# Reading an antibody interface on a Candolleomyces DRBM protein

The target is a DRBM domain-containing protein from the fungus Candolleomyces, possibly just one domain of it.

Target sequence: MKFNNAAQRIFGSTARPVVIVQETNDREKRWSAEARVLSQSGDDLVGQGSAAKKQKAKDIAAKAGIEWLRSQYPLVNLSGV

The site spans parts of two helices, a strand and nearby loops. The binder is an antibody Fv with heavy (HC) and light (LC) chains, each numbered sequentially.

Starting design: VH: QVQLVQSGAEVKKPGSSVKVSCKASGGTSIVSYTSWVRQAPGQGLEWMGWIIDRNGTTNYAQKFQGRVIITADESSNTAYMELNSLKSEDTAVYYCAKTYVYLQRGSSLSTAKIEEIWGQGTMVTVSS VL: DIVLTQTPLSLPVSLGDQASISCRSSQSLLTSFGVNNLHWYLQKPGQSPKLLIYKASNRASGVPDRFSGSGSGTDFTLKISRVEAEDLGVYFCSQWAYYPTITFGAGTKLELK

The two are predicted to dock like this:
């Protein structure tokens, strides 16, 4: 949810945020998630996360994505996301 | 390629206002900002403010707060800077600059690429 | 209030010399992801400024590889390995690390001896 809001403030309708998750063979990191931004030119990885629980992996990836976007777009106000 | 074309030189009297336009010759779907920067004769660069082109959010340097108004018209791909209550010290070349920030494709995180294009400058002379 | 201090203010060179220009920031420009939001511009005589280096060390499109940027945090350097006539002009550093403001250094004039 917060990742989608951050991406909306930066990209508006020119790109779409998604969090993709895949199961792995590693019991301790059963779930691997990627936060991505999809645009006409393709997709871009902005955050990653792994965890034993699916939702935790997604949350880690989304939080990392927000923080990375904040570092790359310092002129966009992302406070309150 | 994208070019920025600014409105022509102006001669103004003290106390009047000037409005400079900055039109981009092409469009893009990437995030862009328009900054206004001035340079008095023989001096360095002085940032005045910026606008996020798509949503109109503005920020002004404290020195110009209350005298400068920056606007953008996304449909015409044109930004404007209006400076009010002109003084002789406002004699300068006024530049617009459009900054594009976009992510790079890849399987690992990488820094966003910055591309930036400047207009040709608009000389504003304030004299009696 | 971020202050960028450039040294030297004037740098006389001969063509073919190596040149080095310093920019010091009153506060760190480094983010938690290792990004330095410090940029370098060249303004040739009679021209608009042009972006040379973004985020301390990345050359902008079309910038020759004789230009390199380095440094982190508060201390940054622009180097030109072999000065050519087209490199003459005024170099500015600029910071975008502290929303919402942009700051420029006072400039360094690269000129012939």

All structures and binding effects described here are computed, not measured. Each variant is compared with the parent sequence, the best design up to that point.

## 1. HC position 107

Is the variant with S to W at position 107 predicted to hold the target as well as the starting design?

Result: No, it is predicted to hold less well. Neither design can be placed reliably on the target, so contacts cannot explain the cost of this bulky CDR-H3 replacement. The parent sequence stays.

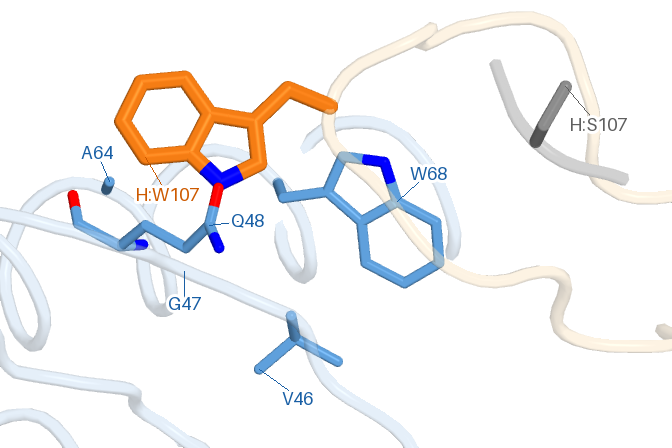
HC S to W at position 107 near target V46, G47, Q48, A64 and W68, with the old binder overlaid on the new pose (old side chain gray, new orange, target blue). Here and below, any dashes link polar atoms that lie close in one sampled model; the description keeps to bonds found in a majority of the models.

## 2. HC position 112

Does A to V at position 112 help or harm predicted binding?

Result: It helps greatly. The previously uncertain complex takes a defined arrangement, with V112 of CDR-H3 against target W68, Q72 and Y73. Valine's extra methyl groups probably fill space beside the aromatic rings that alanine leaves empty. This variant becomes the parent sequence.

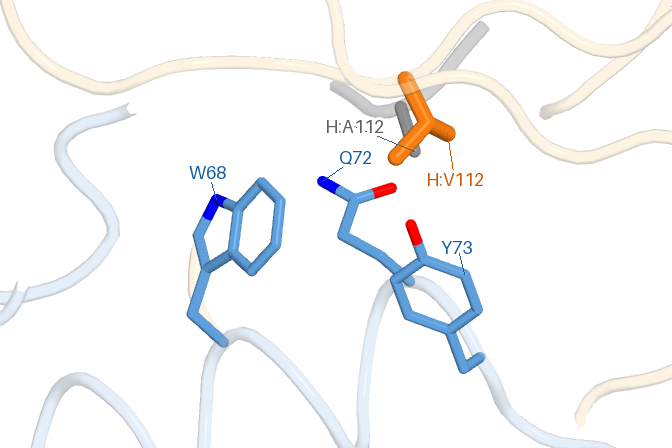
HC A to V at position 112, with target W68, Q72 and Y73.

## 3. HC position 101

Is modelled complex formation favoured or disfavoured by V to Y at position 101?

Result: Strongly favoured. Both residues at this CDR-H3 position touch target Y73, but tyrosine offers a broader, aromatic surface. LC K55 also gains a hydrogen bond to target Q72, and either change may contribute. The parent sequence now carries HC Y101 and V112.

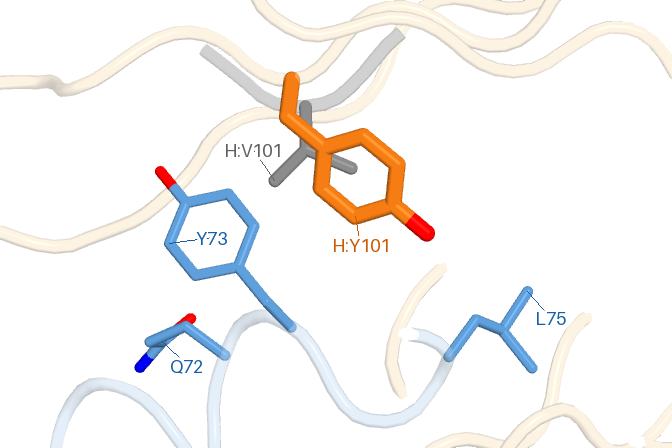
HC V to Y at position 101, with target Q72, Y73 and L75.

## 4. HC position 109

Does L to I at position 109 raise predicted binding?

Result: It doesn't; binding is about flat. Leucine in CDR-H3 lies against target strand residues L45 and V46. Isoleucine keeps these and adds G47, while LC T31 gains a hydrogen bond to target S71. The similarly hydrophobic isomers seem interchangeable, and leucine stays.

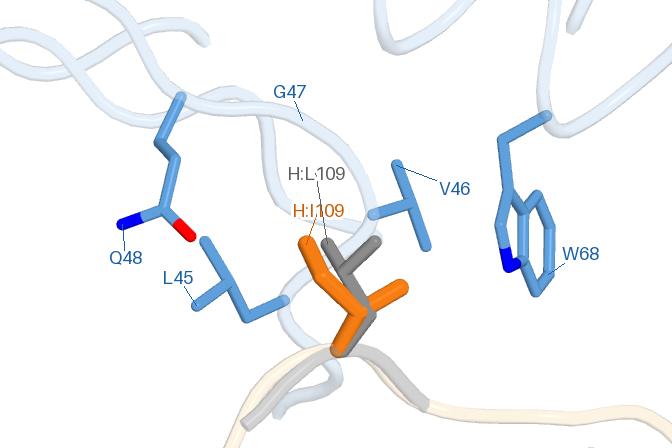
HC L to I at position 109, with target L45 through Q48 and W68.

## 5. HC position 33

Is the computed effect of Y to L at position 33 on affinity positive, negative or null?

Result: Essentially null. Either side chain in CDR-H1 rests on target L75, suggesting that this contact needs nonpolar surface more than a ring or hydroxyl. The parent sequence keeps tyrosine.

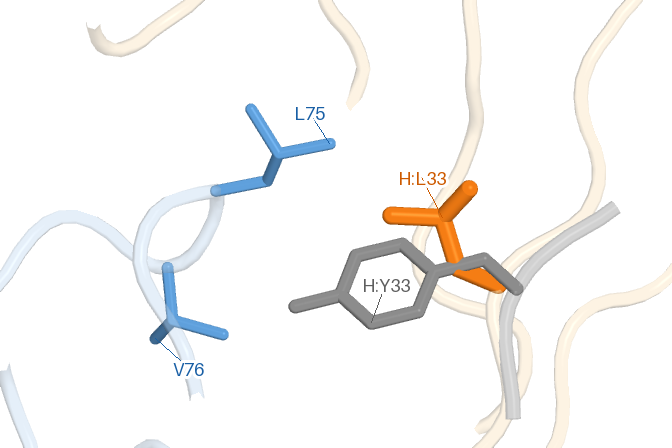
HC Y to L at position 33, with target L75 and V76.

## 6. HC position 109

Which label fits the prediction for L to F at position 109: beneficial, detrimental or neutral?

Result: Neutral. Phenylalanine extends leucine's contacts along the target strand to G47 and Q48. Elsewhere, HC I30 meets target F11 and LC T31 hydrogen-bonds to target S71, but HC R54 loses target G12. The ring fits without a net gain and is not kept.

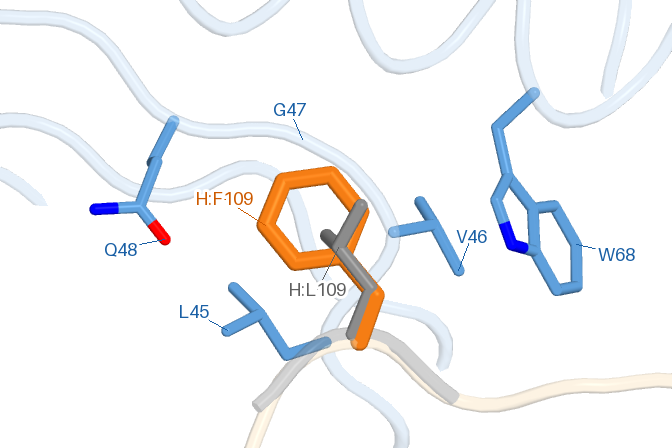
HC L to F at position 109, with target L45 through Q48 and W68.

## 7. LC position 35

With V to L at position 35, is the binder expected to hold the target as well as before?

Result: Yes, about as well. Valine in CDR-L1 touches target S71; leucine also reaches Q72, and the hydrogen bond from LC T31 to target S71 appears. These polar helix residues may offer little to a larger hydrophobe. Valine stays.

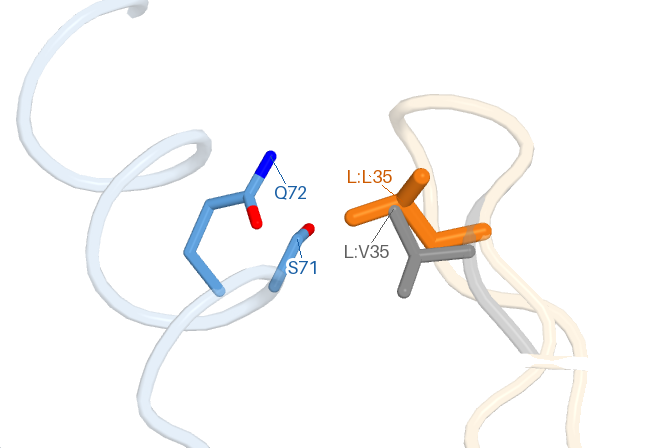
LC V to L at position 35, with target S71 and Q72.

## 8. LC position 33

In the model, does F to T at position 33 help or harm binding?

Result: Neither, really. Phenylalanine in CDR-L1 covers target A64, E67 and W68. Threonine touches E67 and S71 instead, hydrogen-bonding to the latter, while LC T31 and S32 gain hydrogen bonds to target S71 and E67 respectively. Polar contacts plausibly offset the lost ring. The parent sequence is unchanged.

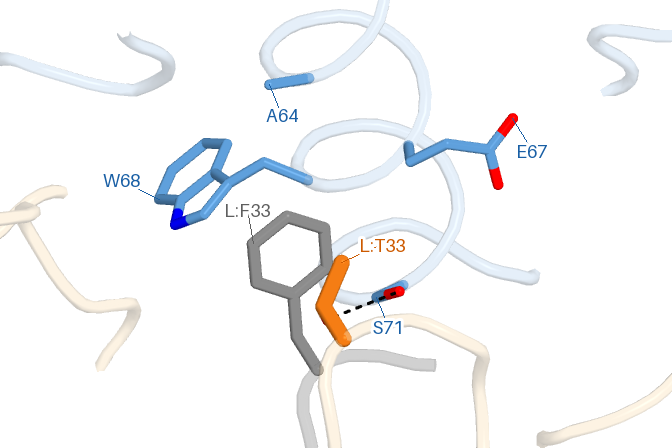
LC F to T at position 33, with target A64, E67, W68 and S71.

## 9. HC position 112

Is V to P at position 112 predicted to favour or disfavour the complex?

Result: It is heavily disfavoured. Proline keeps target Q72 and Y73 but loses W68. HC L103 also leaves W68, and HC S110 loses its hydrogen bond and packing with target D44. New contacts from HC I30 to target F11 and T14, and from HC L109 to W68, do not compensate. Proline's constrained backbone probably distorts the loop, and valine stays.

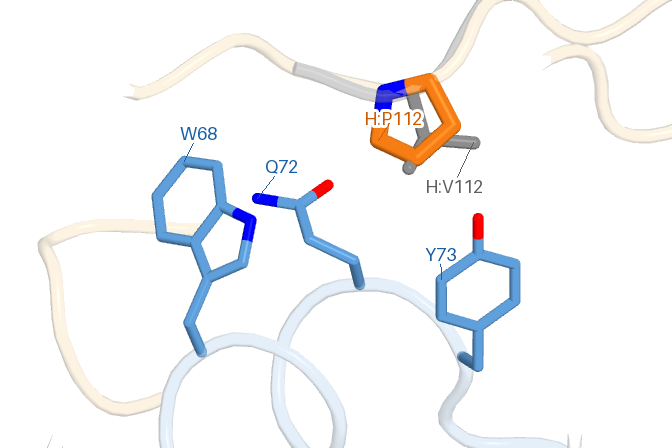
HC V to P at position 112, with target W68, Q72 and Y73.

## 10. HC position 112

Does V to Y at position 112 raise computed binding?

Result: It doesn't; it lowers it sharply. Valine nestles among target W68, Q72 and Y73, whereas the tyrosine variant has no dependable placement. The ring is probably too large for that space, so valine remains.

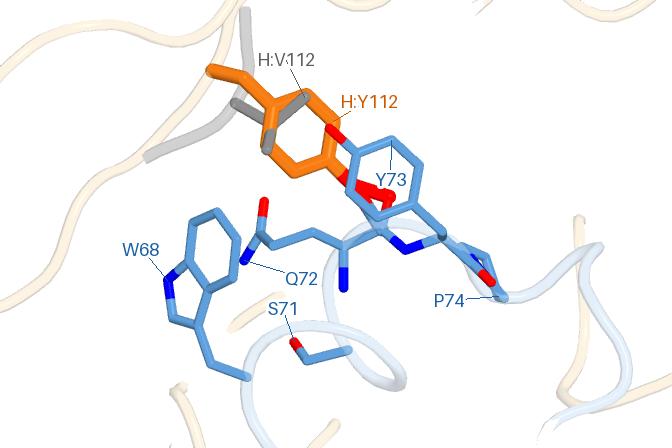
HC V to Y at position 112, with target W68 and S71 through P74.

## 11. HC position 105

Is R to N at position 105 positive, negative or null for predicted affinity?

Result: Negative. Arginine in CDR-H3 hydrogen-bonds to the backbone of target D43, whereas asparagine uses its own backbone to bond with D44. Arginine's reach and positive charge may better suit this acidic stretch. The parent sequence keeps it.

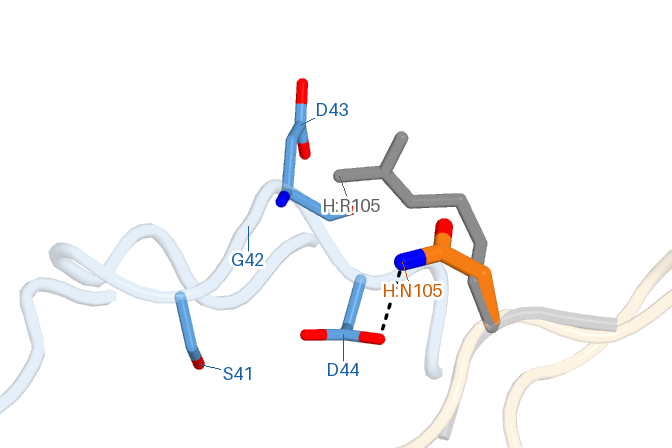
HC R to N at position 105, with target S41 through D44.

## 12. HC position 109

Is L to Q at position 109 modelled as beneficial, detrimental or neutral?

Result: Strongly detrimental. Glutamine touches target V46 and W68 and hydrogen-bonds to the V46 backbone, but gives up leucine's contact with L45. HC S110 loses its backbone hydrogen bond to target W68, although HC I30 gains target F11 and T14. A polar amide likely suits this greasy patch poorly and unsettles its neighbour. Leucine stays.

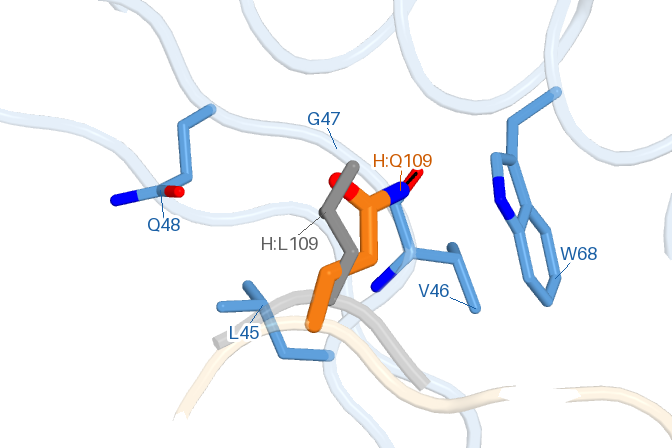
HC L to Q at position 109, with target L45 through Q48 and W68.

## 13. HC position 110

Is the variant with S to I at position 110 expected to hold on as well as the parent sequence?

Result: No, far less well. Serine in CDR-H3 sits against target D44 and hydrogen-bonds to it, while its backbone bonds to the L45 backbone and to W68. With isoleucine, the model finds no trustworthy arrangement. Losing the hydroxyl and adding branched bulk could both disrupt this network, so serine stays.

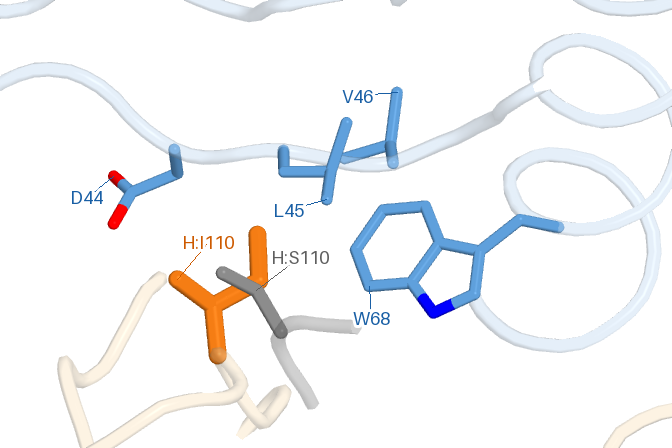
HC S to I at position 110, with target D44, L45, V46 and W68.

## 14. HC position 109

Does L to Y at position 109 help or harm modelled binding?

Result: Neither, really. Tyrosine loses target L45 but lies along V46, G47 and Q48, hydrogen-bonding to the Q48 backbone. LC T31 also bonds to target S71. Unlike glutamine, tyrosine pairs its polar group with a broad nonpolar face, which may explain the tolerance. It is not carried forward.

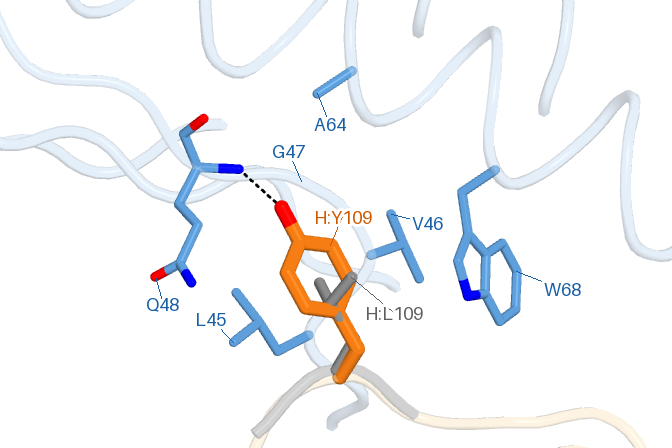
HC L to Y at position 109, with target L45 through Q48, A64 and W68.

## 15. LC position 32

Is predicted complex formation favoured or disfavoured by S to A at position 32?

Result: Neither; formation is essentially unaffected. Serine in CDR-L1 only grazes target E67, and alanine just brushes E67 and S71. The hydroxyl appears to contribute little here, and the parent sequence stands.

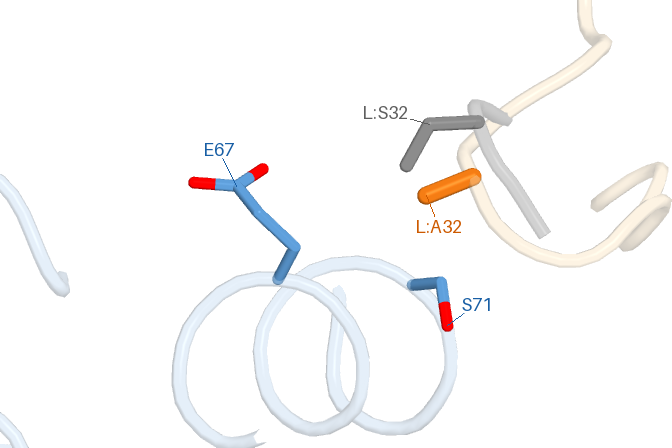
LC S to A at position 32, with target E67 and S71.

## 16. HC position 110

Is S to K at position 110 expected to raise binding?

Result: No, it lowers predicted binding greatly. Serine's network with target D44, L45 and W68 gives way to an uncertain complex. Lysine could in principle pair with D44, but its long side chain probably cannot fit. Serine stays.

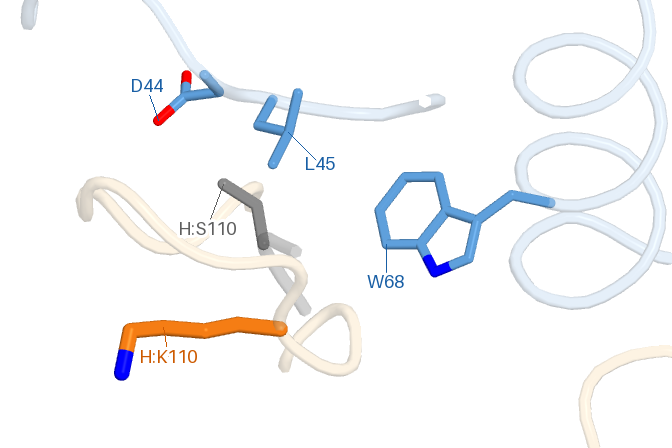
HC S to K at position 110, with target D44, L45 and W68.

## 17. HC position 110

Is the modelled affinity effect of S to D at position 110 positive, negative or null?

Result: Strongly negative. Again the binder cannot be positioned reliably. Aspartate would put a negative charge beside target D44, where serine supplies a hydrogen bond. Since hydrophobic and positive replacements also fare badly, serine's small size and hydroxyl probably matter beyond charge alone. It is retained.

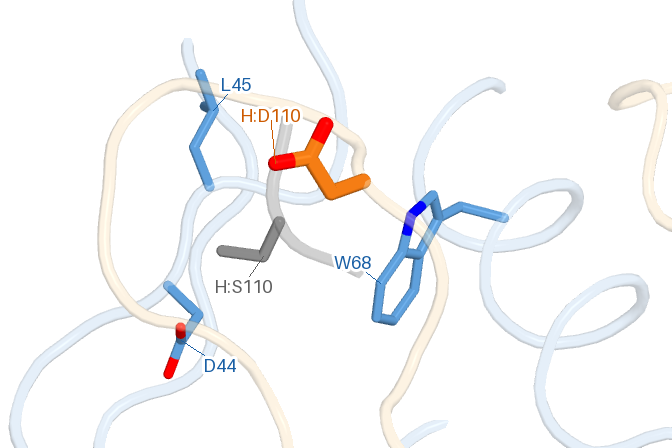
HC S to D at position 110, overlaid on the earlier design's pose, with target D44, L45 and W68.

## 18. HC position 109

Which predicted label suits L to M at position 109: beneficial, detrimental or neutral?

Result: Neutral. Methionine preserves leucine's contacts with target L45 and V46 and adds G47 and W68. Its flexible, nonpolar chain appears to do the same job, so the parent sequence keeps leucine.

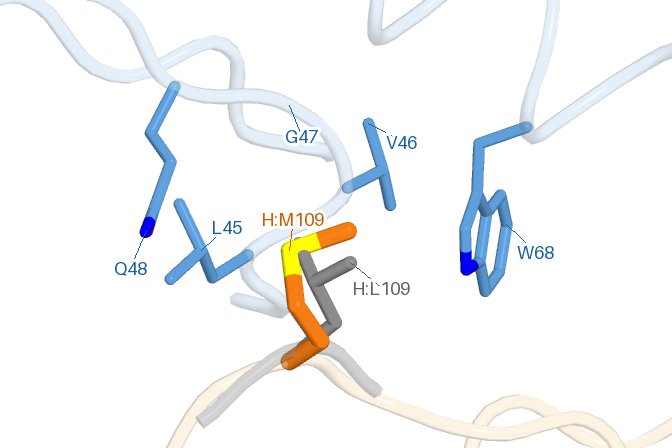
HC L to M at position 109, with target L45 through Q48 and W68.

## What this target wants

The best design is variant 3, combining HC A to V at position 112 with HC V to Y at position 101. It has a confidently modelled interface and is predicted to bind far better than the starting design.

Final design: VH: QVQLVQSGAEVKKPGSSVKVSCKASGGTSIVSYTSWVRQAPGQGLEWMGWIIDRNGTTNYAQKFQGRVIITADESSNTAYMELNSLKSEDTAVYYCAKTYYYLQRGSSLSTVKIEEIWGQGTMVTVSS VL: DIVLTQTPLSLPVSLGDQASISCRSSQSLLTSFGVNNLHWYLQKPGQSPKLLIYKASNRASGVPDRFSGSGSGTDFTLKISRVEAEDLGVYFCSQWAYYPTITFGAGTKLELK

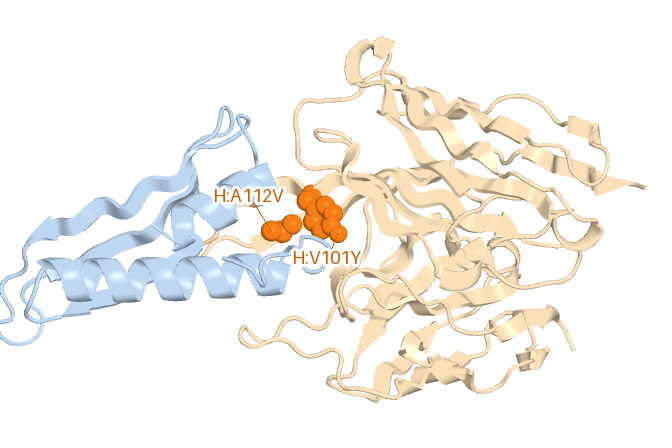
The final complex, with the target pale blue, the binder pale orange and side chains that differ from the start as orange spheres.

The predictions favour an interface built on CDR-H3. HC position 112 wants compact, branched valine against target W68, Q72 and Y73, and HC 101 prefers tyrosine to valine beside Y73. HC 110 wants serine, linking target D44, L45 and W68. HC 105 does better with arginine than asparagine near target D43. HC 109 needs substantial nonpolar surface against the target strand, with L, I, F, Y and M all comparable.

Around this core, HC V31 and R54 meet the region around target F11, HC L103 bridges target F11, D44 and W68, and LC Y99 lies along target L75 to N77, though none is tested by replacement. HC 33 and LC 32, 33 and 35 tolerate the replacements tried without improving.

The predictions argue against alanine, proline or tyrosine at HC 112, larger or charged residues at HC 110, glutamine at HC 109 and, in the starting design, tryptophan at HC 107. They favour a close fit at the core, while extra contacts elsewhere often bring no gain.